# Substitutions in a minibinder against Entamoeba eIF4E

The target was the putative eukaryotic translation initiation factor 4E (eIF4E) from Entamoeba.

Target sequence: MTTTKEIVPVHFLTTGWTYWFDLGINQVFSTSGVTATPIYTTHSVEEFWGLYDSIEKQTTLPKGIDSFFFRSGIEPKTTENGGKLQFNLQINTSSKAEFAEDVWLKLMLSCIGETIPLRDKVNGVSFSLRSFAKLTVWLKTDKEDDLRKVISFMRTTLNIPTSIDFHFFSHRGKNTTIKELN

Starting minibinder sequence: MKLTYAEKVRRDIEHQLDAALEAGMVEENIDVLKDFLENDITDPELKRIFREELPIVEKEIREKDAARKAQ

Predicted complex (target, then binder):
């Protein structure tokens, strides 16, 4: 243990990334239309770990809440283009909950490390706590070739089992298009 | 820093009332939140947190509202 101040290297991120909180299914009606709350924007690897170490584990929170990790300057809301690529993980045992927490951490690390395929088309990621964990990658694109690249990354780098299907929800227009992908 | 569930709920209340302040609708939104607390929250932990935090945020936002109107 050192008793003196040391200079610690800072590893800046390509962009800031903001952690958002939403009551989710418990949200209050708001006349302003704002539902999610920005909590903290991290600009370095060191700030990311400070944030991560400060947050309670997702699966220990009350059911219904949503957490978002979005590129700075982008709000977690429906946009004109792109959509949401979602999959669900069981959390009904402690080992399954630990896996879901590990996937969430790896998704956020992939954001700050810019290693998600199509990184310029990724707005952010989210974790919705229900009776299962609903994990979402928020994208600027709805092209199937692009979606397949992200799914391949999820399978190979995040070890998402082939028994878990992905669903894509398009933001385009007033009608949401749902695609099941594997 | 500590970002507990309670702290995040407090910040959510602050965020909604800060938006209400910008819209000039502070008292209306305080009333909405009080109605939500009394009639809509079913989760005991969330209800407890709202009951504890809402009065604190009310006081703070009303002070901001008064200061803004005085300028």
């Amino acid at each position: 243990m050192t008793t003196t101040k040391e200079i610690v290297p800072v590893h800046f991120l390509t962009t800031g990334w903001t952690y958002w909180f939403d009551l989710g299914i418990n949200q209050v009606f708001s006349t302003s239309g704002v539902t999610a709350t920005p909590i903290y924007t991290t600009h370095s690897v060191e700030e990311f770990w400070g944030l991560y170490d400060s947050i309670e584990k997702q699966t220990t929170l009350p059911k219904g809440i949503d957490s978002f990790f979005f590129r700075s300057g982008i709000e977690p809301k429906t946009t004109e283009n792109g959509g949401k690529l979602q999959f669900n993980l069981q959390i009904n045992t402690s080992s399954k909950a630990e896996f879901a927490e590990d996937v969430w951490l790896k998704l956020m690390l992939s954001c700050i490390g810019e290693t998600i395929p199509l990184r310029d088309k990724v707005n952010g990621v989210s974790f919705s706590l229900r009776s299962f964990a609903k994990l979402t990658v928020w994208l600027k694109t709805d092209k199937e070739d692009d979606l397949r690249k992200v799914i391949s990354f999820m399978r190979t780098t995040l070890n998402i089992p082939t028994s878990i299907d992905f669903h894509f929800f398009s933001h385009r227009g007033k009608n949401t298009t749902i695609k099941e992908l594997n | 820093m500590k970002l507990t569930y309670a702290e995040k709920v407090r910040r959510d209340i602050e965020h909604q009332l800060d938006a209400a302040l910008e819209a000039g609708m502070v008292e209306e939104n305080i009333d909405v939140l009080k109605d939500f607390l009394e009639n809509d929250i079913t989760d005991p932990e969330l209800k407890r947190i709202f009951r504890e935090e809402l009065p604190i945020v009310e006081k703070e936002i009303r002070e901001k509202d008064a200061a803004r109107k005085a300028q």

All structures and changes in binding described here were predicted by computation, and none was measured.

Design 1. Binder lysine 8 to aspartate with aspartate 43 to proline: a far worse predicted binder than the start, which remained the current lead. Lys8, in helix 1, had hydrogen-bonded to target Tyr19 and rested against the rings of Tyr19 and Phe21, whereas binder loop residue Asp43 had only grazed target Pro62. The variant could not be placed reliably on the target. A short, acidic side chain probably could not reproduce the lysine's contacts, although the proline may also have contributed.

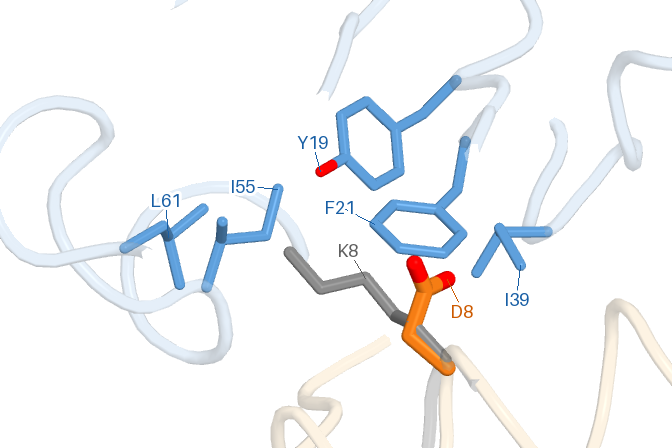
Lysine 8 to aspartate, laid onto the earlier pose, with the old side chain gray, the new one orange and target residues, including Tyr19 and Phe21, blue. These views use one predicted model apiece and draw its polar contacts as dashes; a bond that most other predictions lack is treated as absent in the text.

Design 2. Introducing aspartate 12 to tryptophan raised predicted binding greatly, and this design became the current lead. In helix 1, Asp12 had lain against target Phe21 and Leu23 and hydrogen-bonded to Thr37. Trp12 kept that packing, reached target Phe29, and formed hydrogen bonds to Asp22 and the Thr35 backbone. Nearby, binder Lys8 gained a salt bridge to target Glu56, while binder His15 and Gln16 gained hydrogen bonds to the target backbone. The indole plausibly suited this largely hydrophobic patch better than a carboxylate, while still offering a polar group.

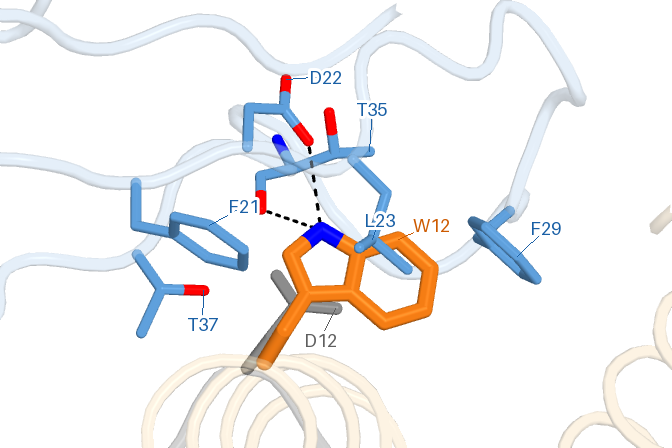
Aspartate 12 to tryptophan, with target Phe21, Asp22, Leu23, Phe29, Thr35 and Thr37.

Design 3. Once tryptophan 12 to phenylalanine and histidine 15 to asparagine were made, the modelled interaction was severely undermined, and neither was kept. No dependable binding arrangement emerged. Phenylalanine lacked the ring nitrogen that allowed Trp12 to donate a hydrogen bond, and asparagine may have been unable to reach the backbone of target Val34 and Ala36 as His15 had. The two effects could not be separated.

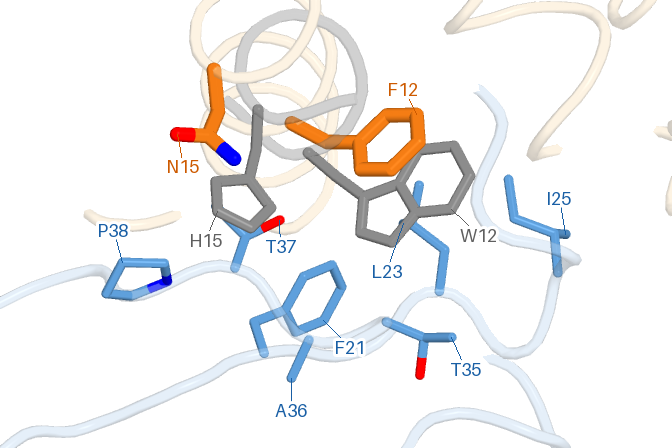
Tryptophan 12 to phenylalanine and histidine 15 to asparagine, with target Phe21, Leu23, Thr35, Ala36 and Thr37.

Design 4. Predicted binding after lysine 8 to valine and aspartate 40 to threonine was much weaker, so the current lead stood. The variant's position on the target was uncertain. Binder Asp40, in helix 2, had made no persistent contact, whereas Lys8 had engaged target Tyr19, Phe21 and Glu56. The valine, with neither the reach nor the charge of lysine, was therefore the likelier cause.

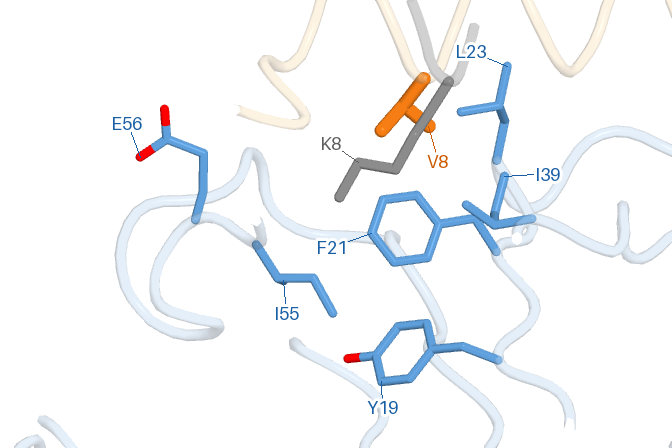
Lysine 8 to valine, with target Tyr19, Phe21 and Glu56.

Design 5. If tested, lysine 8 to isoleucine with tryptophan 12 to tyrosine would be expected to fall far behind the current lead, and the pair was dropped. Ile8 still touched target Phe21 but lost Tyr19 and Glu56. Tyr12 lay against target Leu23 and Ile25 and bonded to the Asn26 backbone in place of Asp22 and Thr35. The binder shifted, and its Tyr5 lost target Phe21, Glu56 and Leu61, suggesting that the replaced residues had helped hold helix 1 in register.

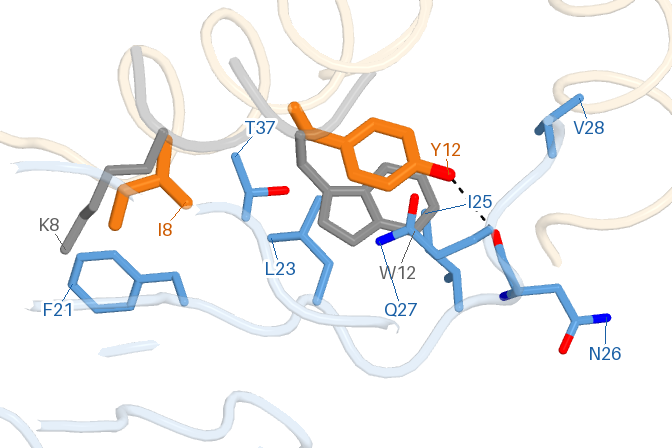
Tryptophan 12 to tyrosine and lysine 8 to isoleucine, with target Phe21, Leu23, Ile25 and Asn26.

Design 6. Threonine 4 to histidine with methionine 25 to tyrosine: a worse predicted binder, which was not carried forward. Both positions lay in binder loops. His4, like the threonine, only brushed target Glu56, and Tyr25 lost the methionine's packing against target Thr31. That loss may have mattered, but binder Phe36 and Phe50 gained contact with target Leu23, so the contacts gave no clear explanation.

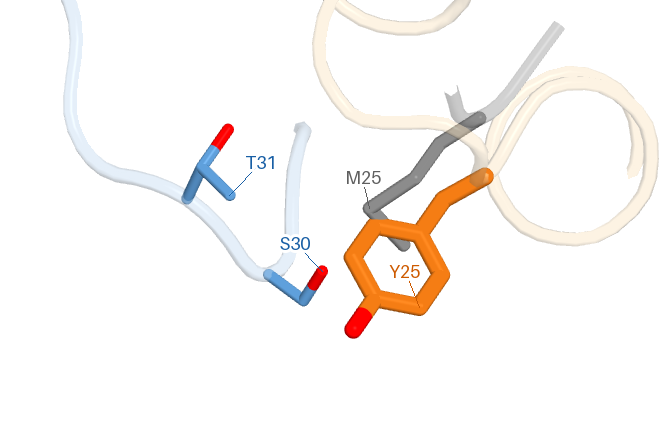
Methionine 25 to tyrosine, with target Ser30 and Thr31.

Design 7. Introducing tyrosine 5 to leucine, alanine 19 to leucine and phenylalanine 36 to aspartate raised predicted binding, and all three entered the current lead. In helix 1, Leu5 retained target Phe21, Pro62 and a backbone hydrogen bond to Glu56, but gave up Leu61 and Ile65. Leu19 exchanged the alanine's contact with target Ser32 for glancing ones along the same loop. In helix 2, Asp36 stayed against target Ile25 and added a hydrogen bond to Asn26, while binder Phe50 in helix 3 reached target Leu23. No single substitution could be credited.

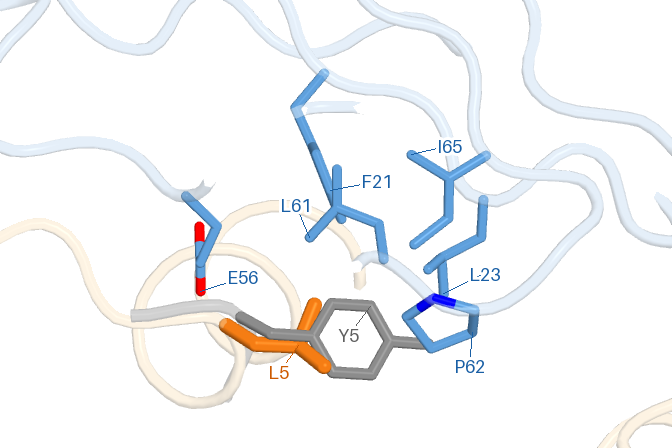
Tyrosine 5 to leucine, with target Phe21, Glu56, Leu61, Pro62 and Ile65.

Design 8. Once histidine 15 to methionine and leucine 46 to valine were made, the computed interaction was greatly weakened, and both were discarded. The model found no trustworthy placement. Methionine could not donate the hydrogen bonds that His15 had offered the backbone of target Val34 and Ala36. In helix 3, the shorter valine may also have fallen short of target Leu23 and Pro62, which Leu46 had covered.

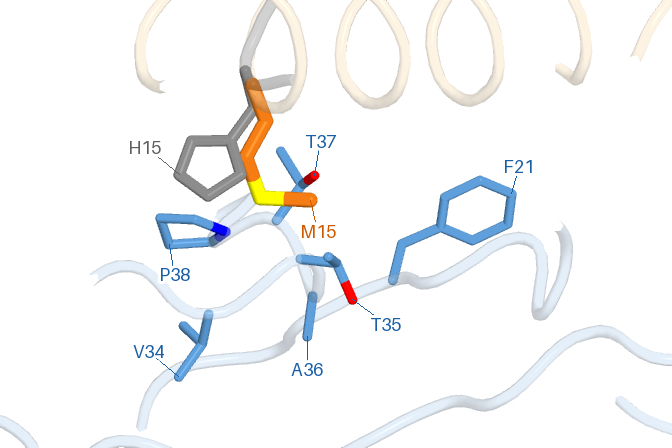
Histidine 15 to methionine, laid onto the earlier pose, with target Val34, Thr35, Ala36 and Thr37.

Design 9. Binding after aspartate 43 to tryptophan was predicted to be weaker, leaving the current lead in place. This binder loop residue moved from target Pro62 to Lys63, Gly64 and Arg130. Other contacts formed too, but binder His15 lost its bond to the target Val34 backbone, and binder Gln16 its packing on target Thr35. Added contact at the edge apparently did not make up for the disturbance along helix 1.

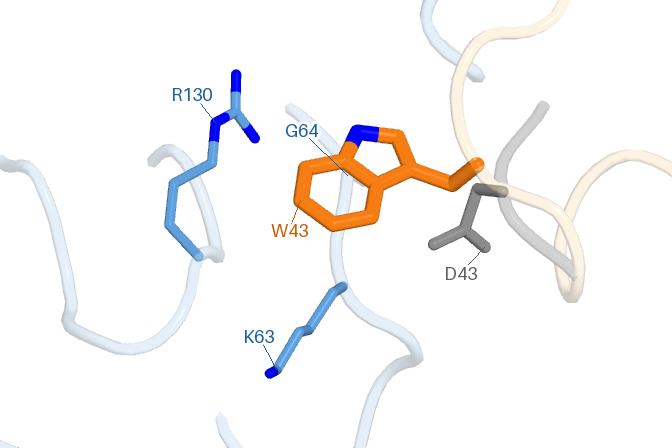
Aspartate 43 to tryptophan, with the old binder laid onto the new pose beside target Lys63, Gly64 and Arg130.

Design 10. In a test, methionine 1 to leucine would be expected to come out about level with the current lead, which kept its methionine. Leu1 lost target Leu51 but preserved the packing on Tyr40 and Ser54 and the backbone hydrogen bond to Ser54. Either medium-sized hydrophobic side chain seemed adequate at the binder's N-terminus.

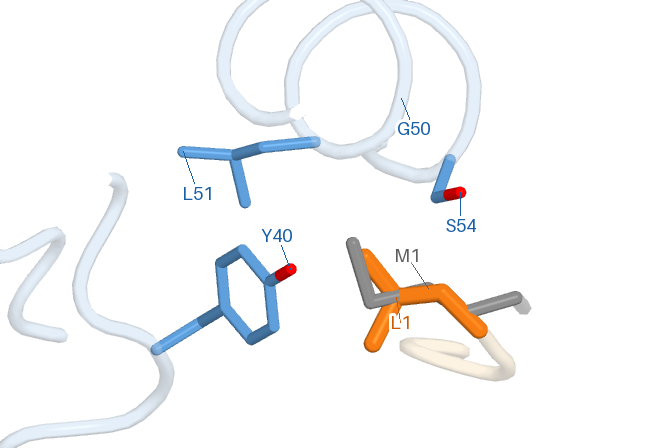
Methionine 1 to leucine, with target Tyr40, Leu51 and Ser54.

Design 11. Introducing aspartate 36 to asparagine left predicted binding essentially intact, and the substitution was not adopted. Asn36 still rested on target Ile25 and hydrogen-bonded to Asn26, now through that residue's backbone. Because the two side chains were similar in size, the result suggested that the negative charge contributed little here.

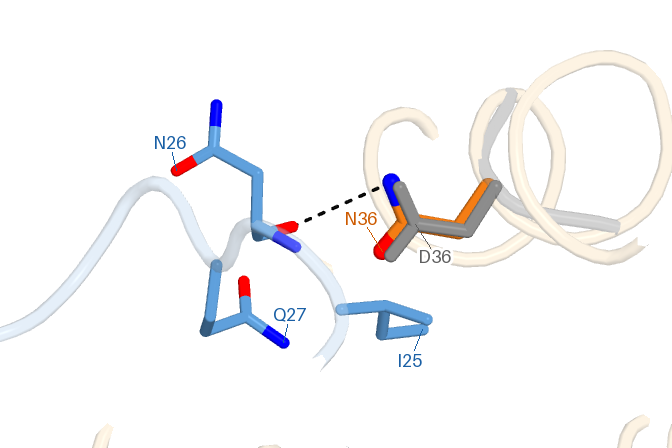
Aspartate 36 to asparagine, with target Ile25, Asn26 and Gln27.

Design 12. Once aspartate 35 to serine and aspartate 40 to leucine were made in helix 2, the modelled interaction was strongly undermined, and the current lead was retained. Ser35 lost a marginal contact with target Asn26, and Leu40 traded a hydrogen bond to that residue for packing on target Ile25 and Val28. Binder Gln16 and Phe50 no longer packed against target Thr35 and Leu23, respectively. The new hydrophobic contact may have come at the cost of a poorer fit along this target loop.

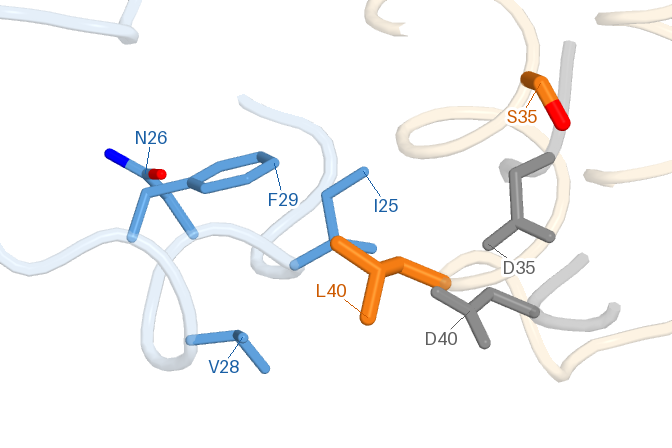
Aspartate 40 to leucine and aspartate 35 to serine, with target Ile25, Asn26 and Val28.

Design 13. Computed binding after leucine 5 to phenylalanine was about the same, so leucine stayed. The ring kept target Phe21 and Pro62 and extended onto Glu56, Leu61 and Ile65. However, binder Leu3, Val9 and Gln16 lost their packing on target Ile55, Phe21 and Thr35, respectively. The local gain and the losses elsewhere appeared to cancel.

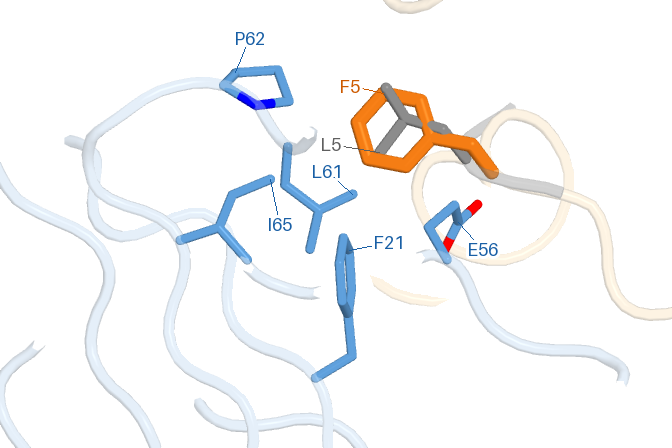
Leucine 5 to phenylalanine, with target Phe21, Glu56, Leu61, Pro62 and Ile65.

Design 14. A design with tryptophan 12 to leucine, if tested, would be expected to trail the current lead by a wide margin, and it was set aside. Leu12 still touched target Phe21 and Leu23 but lost Ile25 and the hydrogen bonds to Asp22 and Thr35. Binder His15 and Gln16 also lost their bonds to the target backbone from Val34 to Ala36. This single substitution indicated that hydrophobicity alone was insufficient, and that the indole probably supported its neighbors' polar contacts.

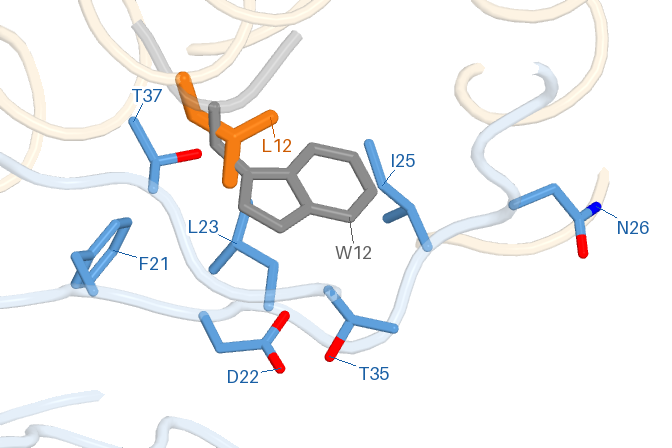
Tryptophan 12 to leucine, with target Phe21, Asp22, Leu23, Ile25 and Thr35.

Design 15. Leucine 3 to phenylalanine, tryptophan 12 to phenylalanine and asparagine 29 to glycine: a worse binder by prediction, and none was kept. In the N-terminal loop, Phe3 added packing on target Tyr40 and Leu51. Phe12 lay against target Leu23, Ile25 and Gln27, having lost Phe21 and the indole's hydrogen bonds. Gly29, in helix 2, gave up target Val28 and a bond to the Phe29 backbone. The decline was consistent with a need for Trp12, although this design did not isolate it.

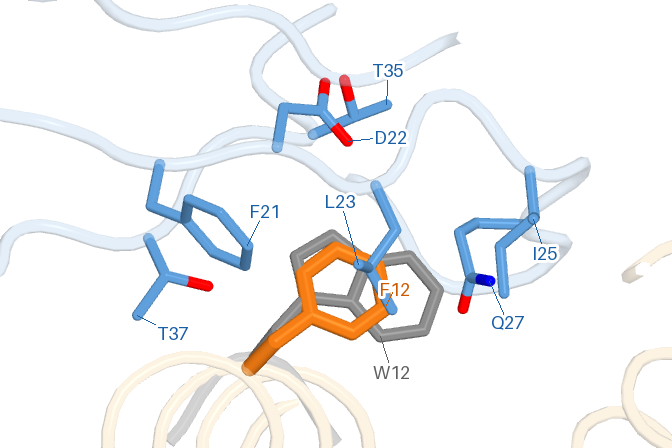
Tryptophan 12 to phenylalanine, with target Phe21, Asp22, Leu23, Ile25 and Gln27.

Design 16. Introducing methionine 1 to tryptophan, leucine 5 to histidine and valine 9 to isoleucine lowered predicted binding sharply, and the current lead was unchanged. Trp1 lost target Tyr40 and the backbone hydrogen bond to Ser54. His5 left target Phe21 and hydrogen-bonded to Glu56 and Thr60, while Ile9 kept the valine's contacts with target Phe21 and Leu23. Excess bulk at binder position 1 or a polar ring at position 5 could each have been responsible.

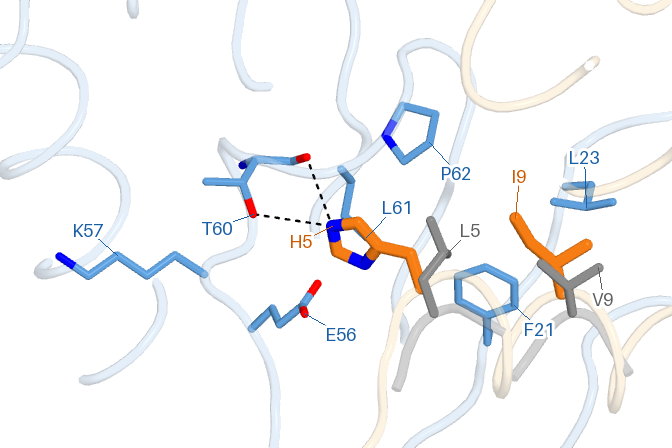
Leucine 5 to histidine and valine 9 to isoleucine, with target Phe21, Leu23, Glu56 and Thr60.

Design 17. Once histidine 15 to serine was made, the predicted interaction was much weaker, so histidine was retained. His15 had bonded to the backbone of target Val34 and Ala36 and lain against Thr35 and Thr37, whereas Ser15 scarcely reached target Thr37. Binder Gln16 also lost its packing on target Thr35. Serine could form hydrogen bonds but was presumably too short to span the gap.

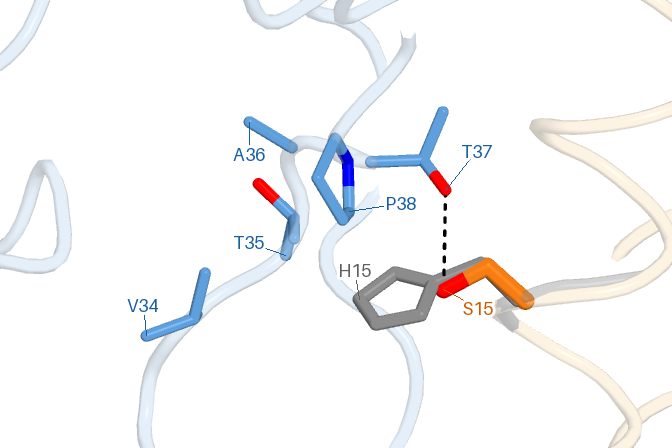
Histidine 15 to serine, with target Val34, Thr35, Ala36 and Thr37.

Design 18. Modelled binding after glutamine 16 to tyrosine and aspartate 36 to phenylalanine was stronger, and both joined the current lead. Tyr16, in helix 1, gave up target Val28 and a bond to the Thr35 backbone, packing instead against Ile25 and Thr35. Phe36 lost the hydrogen bond to target Asn26 but covered Leu23 as well as Ile25. Together the rings may have buried this hydrophobic stretch well enough to outweigh the lost bonds, though neither was tried alone.

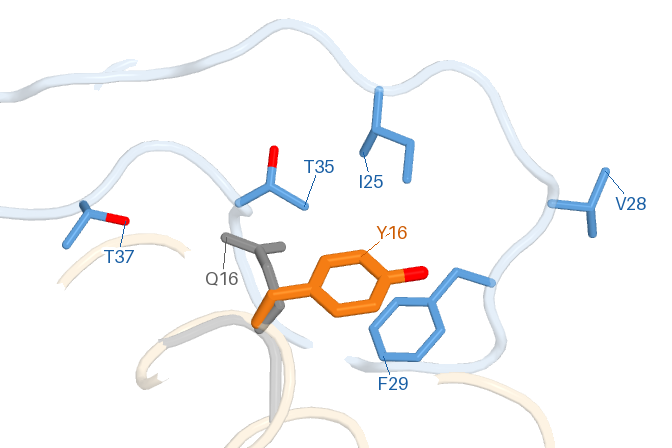
Glutamine 16 to tyrosine, with target Ile25, Val28 and Thr35.

Design 18 was the best of the series, with predicted binding far stronger than at the start and a confidently modelled interface. It differed from the starting binder by Leu5, Trp12, Tyr16 and Leu19, position 36 having returned to phenylalanine.

Final sequence: MKLTLAEKVRRWIEHYLDLALEAGMVEENIDVLKDFLENDITDPELKRIFREELPIVEKEIREKDAARKAQ

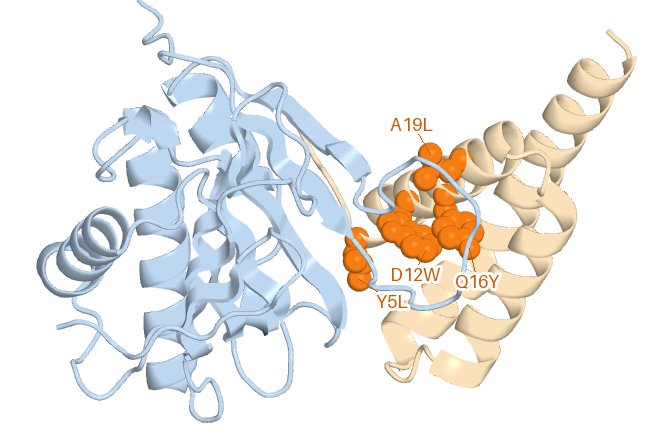
The whole final complex, with the target pale blue, the binder pale orange and the side chains that differ from the start as orange spheres.

The predictions favored an interface carried by binder helix 1. The clearest preferences were tryptophan at position 12, which covered target Phe21, Leu23 and Ile25 while bonding to Asp22 and Thr35, and histidine at position 15, which reached the backbone of target Val34 and Ala36. Lysine at position 8 appeared to supply the length and charge suited to target Tyr19, Phe21 and Glu56, although it was only ever replaced alongside another residue.

Around this core, the predictions favored hydrophobic binder side chains: methionine or leucine at position 1, leucine or phenylalanine at position 5, and the aromatic pair at positions 16 and 36. They disfavored smaller residues at positions 12 and 15, tryptophan at position 43, and combinations that removed Lys8 or both Asp35 and Asp40. Extra contact elsewhere did not improve predicted binding when it came with the loss of the hydrogen bonds made by binder Trp12 or His15.